The target was an Lrp/AsnC family transcriptional regulator from the Rhizobium/Agrobacterium group.

Target sequence: MKPIFVQLRCAPGKTYEVADAIYKTELVSELYSTSGDWDLLLKIYLPEGEEIGKFVNEKIASIAGIERSLTTLTFTAF

Starting nanobody, numbered sequentially along the chain: DVQLQASGGGSVQAGGSLRLSCVASQNISRFIYMGWYRQVPGSQRERVALIYGRYTDYAGSVEGRFTISRDNAKNSIYLQMNNLKPEDSAVYYCRAGSENDYWGQGTQVTVSS

Folding the sequences together gives this model.
């Protein structure tokens, strides 16, 4: 099964609060802080057939302190 | 490797109840998702009920009638199926995983009108 990756841009000063909230959902297999235009990188395994957009909007993007999100689908692992 | 063993299927009259069980060969607390799917011959498997993280989702057709649960002490996942209908007849498969995805062999449920 291929993961999706979600990058988050957090409100100023909110990155650790958001990371803690994400960790507590128990939905992510890996969570990193990152440099550049994004603050957090999430690796998530979803069962085949789940609606990715709905999942991200309802479970991730709804968390207070998130300003933007970008979901990247994967197709092939090399 | 992880093995999943589904059981509890059978024949029942409409309006009846069944409880499916799925026993894992390893500790189920390490799975991010676990749940039940069903398949009618000639169709793709469809989600019935799924636990992932702290959330539980049901297919609209079974919401209010079916309840998924888990018992970590017994490495087991259950599906309580109440008020069964003929359209619930299918082979039911348990599924669990995180990076790797595991399926049970399935158990037949047949609901007579």
């Amino acid at each position: 099964m291929k993961p999706i990756f979600v990058q988050l841009r957090c409100a100023p000063g909110k990155t650790y609060e958001v990371a803690d909230a994400i960790y507590k959902t128990e939905l992510v297999s890996e969570l990193y802080s990152t440099s550049g235009d994004w603050d957090l990188l999430l690796k998530i395994y979803l069962p085949e057939g789940e609606e990715i957009g709905k999942f991200v909007n309802e479970k991730i993007a709804s968390i207070a302190g998130i300003e933007r999100s970008l979901t990247t689908l994967t197709f092939t692992a090399f | 490797d992880v093995q999943l063993q589904a059981s509890g299927g059978g024949s029942v009259q409409a309006g009846g109840s069944l409880r499916l069980s799925c026993v894992a060969s390893q500790n189920i607390s390490r799975f991010i998702y676990m749940g039940w799917y069903r398949q009618v011959p000639g169709s793709q498997r469809e989600r019935v009920a799924l636990i992932y993280g702290r959330y539980t989702d049901y297919a609209g057709s079974v919401e209010g009638r079916f309840t998924i649960s888990r018992d970590n002490a017994k490495n087991s996942i259950y599906l309580q199926m109440n008020n069964l209908k003929p359209e619930d007849s299918a082979v039911y498969y348990c599924r669990a995983g995180s990076e790797n995805d595991y399926w049970g062999q399935g158990t037949q449920v047949t609901v007579s009108s």

All structures and outcomes described here were predicted by a model, and none was measured.

In the first round, the binder carrying Glu99→Pro in CDR3 was predicted to be impaired in binding relative to the starting sequence. The swap removed a negative charge and constrained the backbone, but neither design could be placed reliably on the target, so no contact explained the loss.

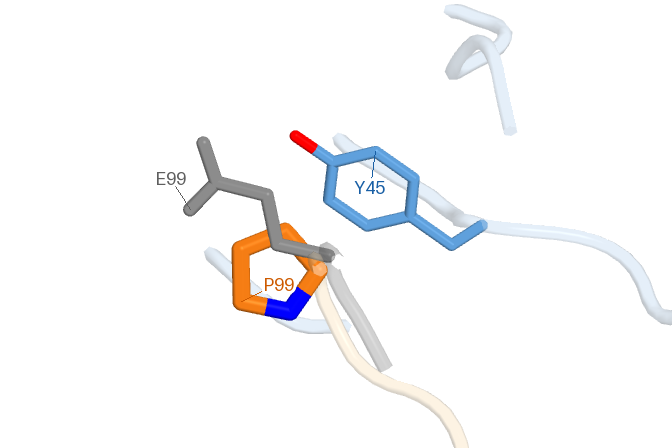
Glu99→Pro near target Tyr45, with the old side chain in gray, the new one in orange and the target in blue. Only one of the repeated predictions is pictured each time, with dashes for its possible hydrogen bonds; some don't hold up in repeat predictions, and the text doesn't count them.

Tyr33→Lys in CDR1, together with Glu99→Val, probably left the modelled binder holding the target less tightly. An aromatic ring and an acid were lost at once, and the binding mode remained unresolved.

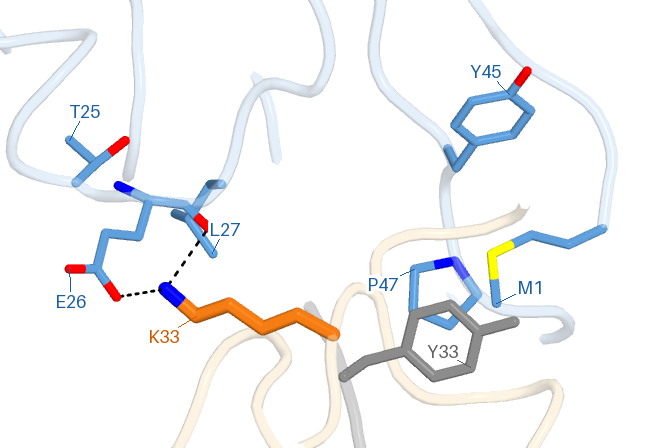
Tyr33→Lys with target Leu27, Tyr45 and Pro47.

Predicted binding, given Asp101→Ala in CDR3, dropped. Again there was no dependable complex from which to read a cause, and the starting design remained the parent sequence.

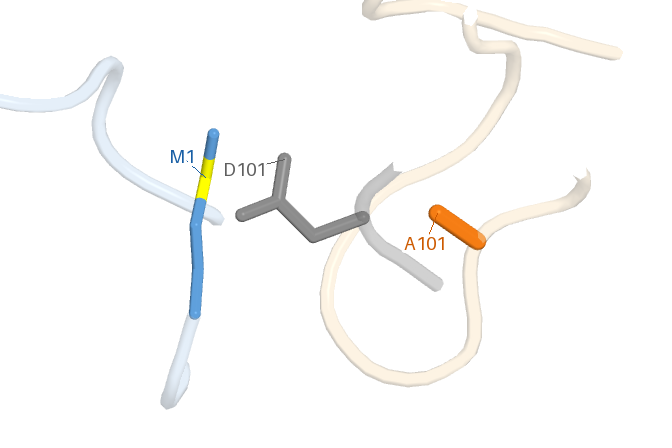
Asp101→Ala with target Met1.

Carrying Tyr52→Phe and Thr56→Ile in CDR2 and Arg95→Tyr in CDR3, the fourth-round binder was improved in predicted binding. A defined interface now emerged. Binder Phe52 lay against target Pro47, Glu50, Phe55 and Lys59, where the proline and phenyl rings plausibly suited a side chain lacking a hydroxyl. Binder Tyr95 rested on target Pro47 and Glu48 and hydrogen-bonded to the latter's backbone, while binder Ile56 made no lasting contact. No single swap could be credited, and all three entered the parent sequence.

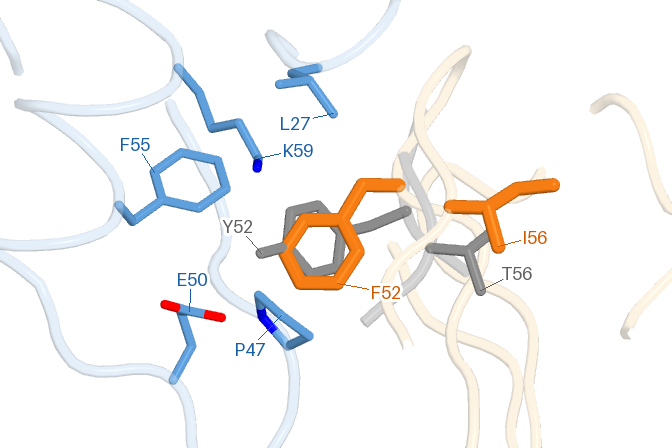
Tyr52→Phe and Thr56→Ile with target Pro47, Glu50, Phe55 and Lys59.

Ile32→Tyr, Tyr95→Lys and Asn100→Ile were expected to leave the binder less tightly bound. In the parent sequence, Ile32 of CDR1 had leaned on target Leu27, Tyr95 had engaged target Pro47 and Glu48, and Asn100 had only grazed target Met1. The variant had no settled position, and either the added bulk at 32 or the lost ring at 95 could have contributed.

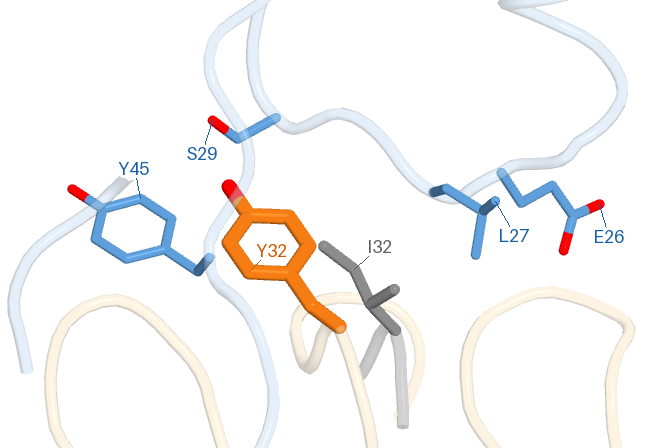
Ile32→Tyr with target Glu26, Leu27, Ser29 and Tyr45.

Given Tyr33→Asp, Gly53→Tyr and Glu99→Tyr, computed binding fell sharply. Binder Tyr33 had covered target Tyr45, Leu46 and Pro47 and hydrogen-bonded to the backbone of that tyrosine, a role for which a short, charged aspartate seemed ill suited. Binder Gly53 had skimmed target Thr25 to Leu27, perhaps leaving little room for a ring, and binder Glu99 had lain against target Tyr45. No reliable complex remained to separate these effects.

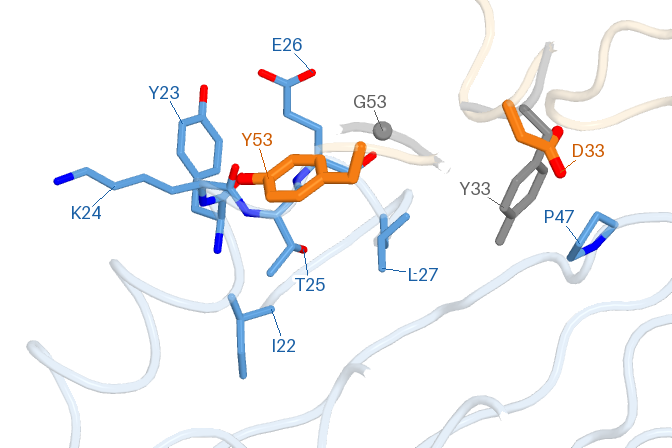
Tyr33→Asp and Gly53→Tyr, overlaid on the parent sequence's pose, with target Thr25, Glu26, Leu27 and Pro47.

With Tyr33→Gly and Ser98→Thr, the seventh-round binder was impaired in predicted binding relative to the parent sequence. Its placement became uncertain. Binder Ser98 had only brushed target Met1 and Tyr45, so the likelier cause was removal of the ring that had covered target Tyr45 to Pro47.

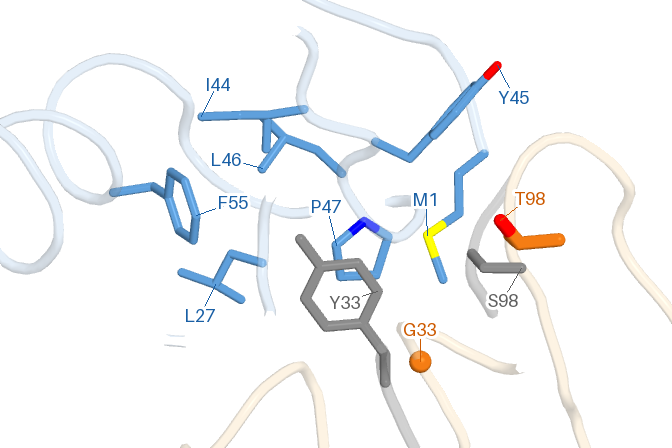
Tyr33→Gly and Ser98→Thr with target Met1, Tyr45, Leu46 and Pro47.

Tyr33→Leu alone probably left the modelled binder far less tightly bound. The defined interface disappeared, this time through a change at position 33 only. Leucine kept a hydrophobic surface, which suggested that target Tyr45 to Pro47 called for something more specific: the flat ring of tyrosine, its hydrogen-bonding hydroxyl, or both.

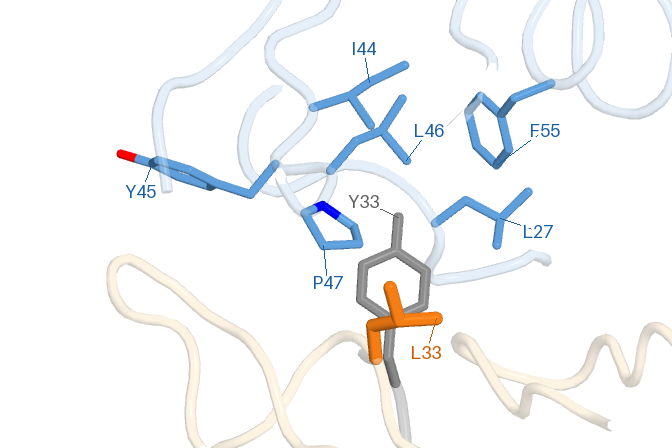
Tyr33→Leu with target Tyr45, Leu46, Pro47 and Phe55.

Predicted binding, given Ile32→Met, Tyr33→Glu and Tyr95→His, dropped steeply. These swaps replaced the side chains facing target Leu27 and Tyr45 to Glu48, and no credible arrangement survived. Glutamate at 33 may have put a charge against a largely nonpolar patch, although its share was not isolated.

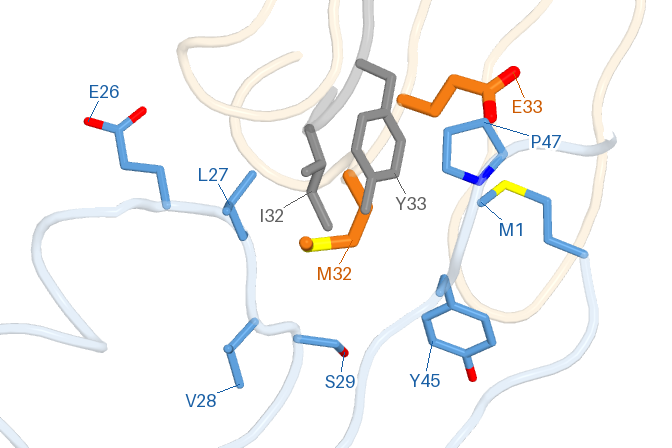
Tyr33→Glu and Ile32→Met with target Leu27, Tyr45 and Pro47.

Carrying Ser98→Met and Glu99→Ile, the tenth-round binder was essentially unchanged in predicted binding. Both new hydrophobic side chains settled against target Tyr45. Meanwhile, binder Tyr33 shifted its hydrogen bond from the backbone of target Tyr45 to that of Leu46, binder Asp101 lost contact with target Met1, and binder Asp57 approached the like-charged target Glu50. Gains and losses may have cancelled, and the parent sequence was retained.

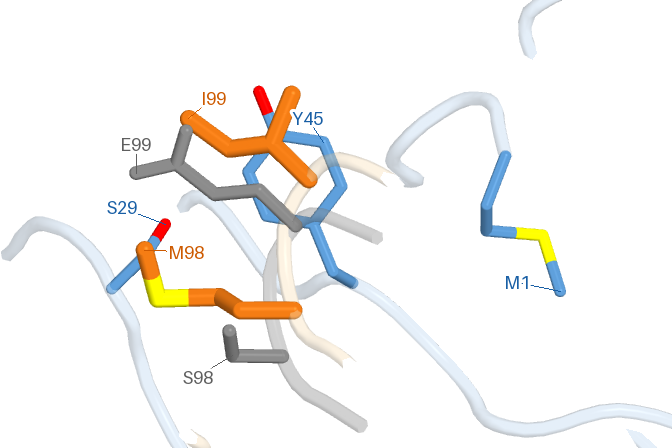
Glu99→Ile and Ser98→Met with target Met1, Ser29 and Tyr45.

Arg54→Gln in CDR2 and Glu99→Pro were expected to leave the binder bound about as tightly as before. Binder Arg54 had lain along target Lys24 to Glu26, hydrogen-bonding to the backbone of Lys24 and, through its own backbone, to that of Thr25. Glutamine made only glancing contact there, and binder Phe52 lost its packing against target Pro47 and Glu50, while binder Pro99 still met target Tyr45. The arginine side chain thus appeared dispensable, but neither swap was kept.

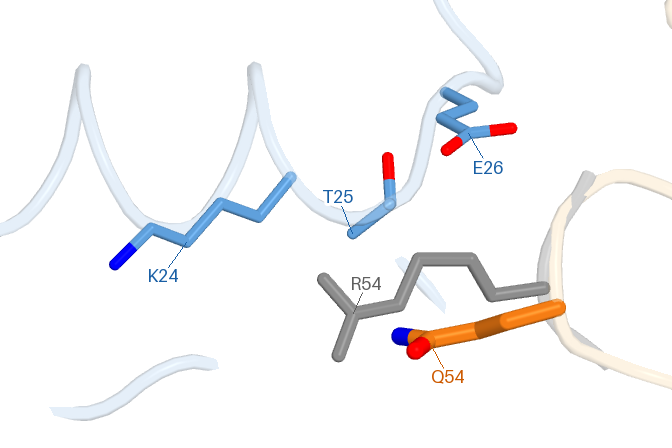
Arg54→Gln with target Lys24, Thr25 and Glu26.

Given Tyr95→Ala, Ser98→Arg and Glu99→Ala, modelled binding fell greatly. The alanines truncated side chains that had met target Pro47, Glu48 and Tyr45, and a long, charged arginine replaced a small residue near target Met1. Lost packing and crowding were both possible, but the variant could not be positioned well enough to tell.

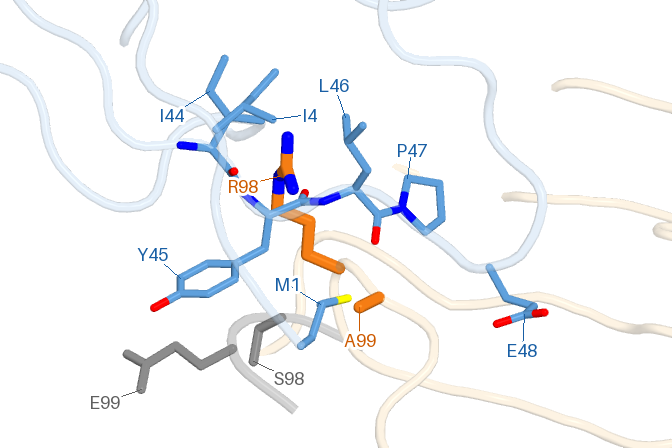
Ser98→Arg and Glu99→Ala, overlaid on the parent sequence's pose, with target Met1, Tyr45, Pro47 and Glu48.

With Phe52→Tyr, Tyr95→Arg and Glu99→Pro, the thirteenth-round binder was impaired in computed binding. Two swaps restored starting residues, and the binding mode was again undefined. Proline at 99 had been tolerated in the eleventh round, which pointed toward the reversions. A hydroxyl at 52 may have been costly to bury beside target Pro47 and Phe55, or arginine may have fitted poorly at 95.

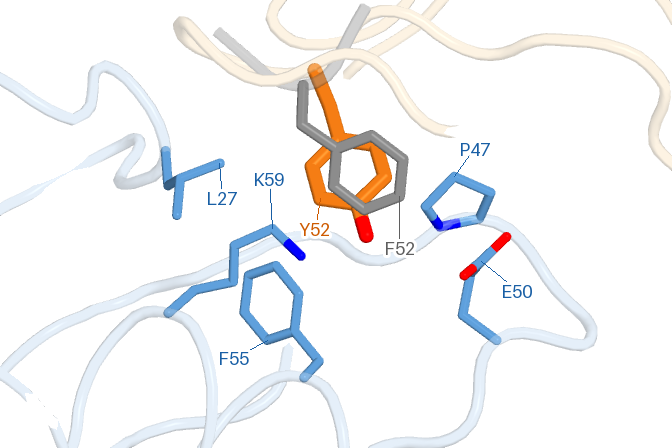
Phe52→Tyr with target Pro47, Glu50, Phe55 and Lys59.

Tyr95→Ile alone probably left the modelled binder more tightly bound. Yet isoleucine had no persistent target contact, giving up the tyrosine's packing and its hydrogen bond to target Glu48. Elsewhere, binder Phe52 gained target Leu46 and lost Glu50, and binder Asp57 formed a salt bridge with target Lys59. Binder Ile32 left target Leu27, and binder Tyr33 lost its hydrogen bond to target Tyr45. The benefit therefore seemed indirect, perhaps because a smaller, branched side chain let the binder seat differently. Ile95 joined the parent sequence.

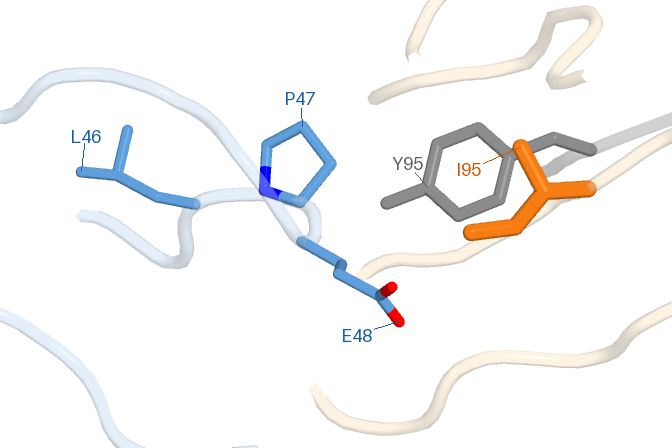
Tyr95→Ile with target Leu46, Pro47 and Glu48.

Predicted binding, given Tyr33→Asn, dropped far below that of the new parent sequence. The tyrosine had still rested on target Leu46 and Pro47, and with a small polar amide in its place no trustworthy complex remained. Since Tyr33 made no hydrogen bond to the target in this parent sequence, the result argued for the importance of ring packing.

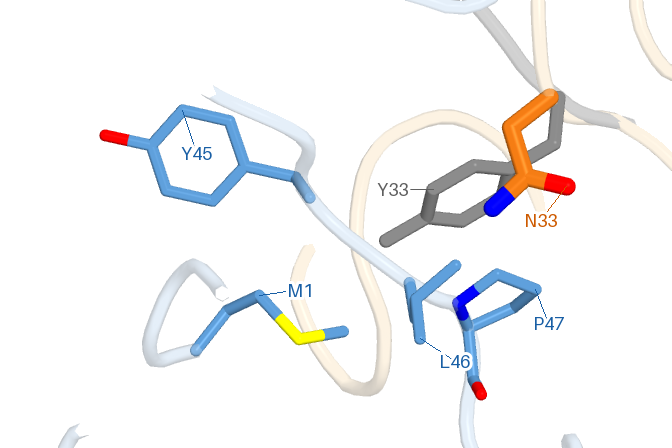
Tyr33→Asn, overlaid on the parent sequence's pose, with target Tyr45, Leu46 and Pro47.

Carrying Ile32→Ser and Ser98→Gly, the binder was improved in predicted binding over the parent sequence. Binder Ile32 had by then been resting on target Ser29, whereas its replacement found no steady partner, and binder Gly98 only brushed target Met1 and Tyr45. Binder Tyr33, however, gained a hydrogen bond to the backbone of target Leu46. Smaller residues may have let the loops settle around that tyrosine, though neither swap was tested alone. Both were kept.

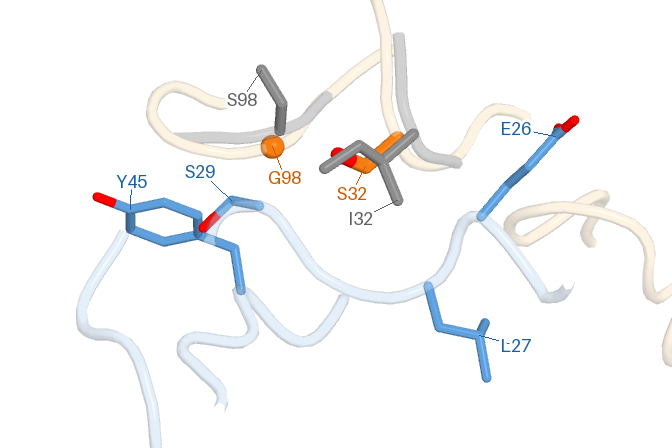
Ile32→Ser and Ser98→Gly with target Glu26, Leu27, Ser29 and Tyr45.

The best design overall combined Ile32→Ser, Tyr52→Phe, Thr56→Ile, Arg95→Ile and Ser98→Gly. It was predicted to bind far better than the starting nanobody, with moderate confidence in its interface.

Final sequence: DVQLQASGGGSVQAGGSLRLSCVASQNISRFSYMGWYRQVPGSQRERVALIFGRYIDYAGSVEGRFTISRDNAKNSIYLQMNNLKPEDSAVYYCIAGGENDYWGQGTQVTVSS

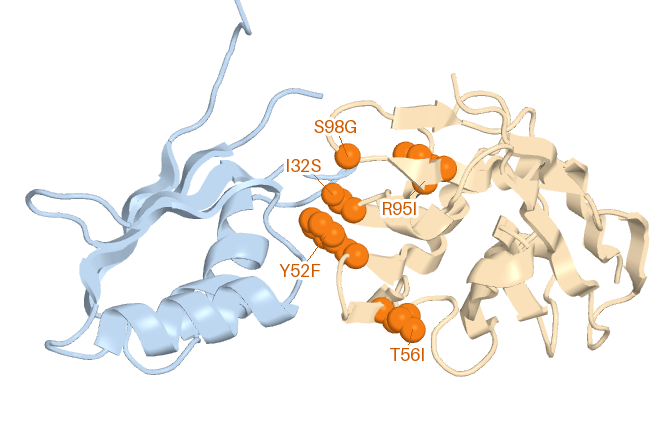
The final complex, with the target in pale blue, the binder in pale orange and side chains that differ from the start as orange spheres.

Taken together, the predictions favored two aromatic binder residues against target Leu46 and Pro47: Tyr33, which also hydrogen-bonded to the target backbone, and Phe52, which also reached target Leu27 and Phe55. Single swaps supported Tyr33, whereas Phe52 was changed only in combinations. Around this core, binder Leu50 met target Pro47, binder Arg54 paired backbones with target Thr25, and binder Tyr55 lay on target Thr25, Leu27 and Lys59. The binder's framework, never varied, complemented the target's acids, with Arg45, Tyr37 and Trp103 engaging target Glu48 and binder Arg47 forming a salt bridge with target Glu50. In CDR3, Glu99 and Asp101 met target Met1, and position 99 appeared to accept glutamate, isoleucine or proline against target Tyr45.

The predictions also favored isoleucine over tyrosine at binder position 95 and, jointly, small residues at 32 and 98, although these made little direct contact. They disfavored every variant that replaced Tyr33 and, on the weaker evidence of combined swaps, bulk at 53, arginine at 98 and a positive charge at 95.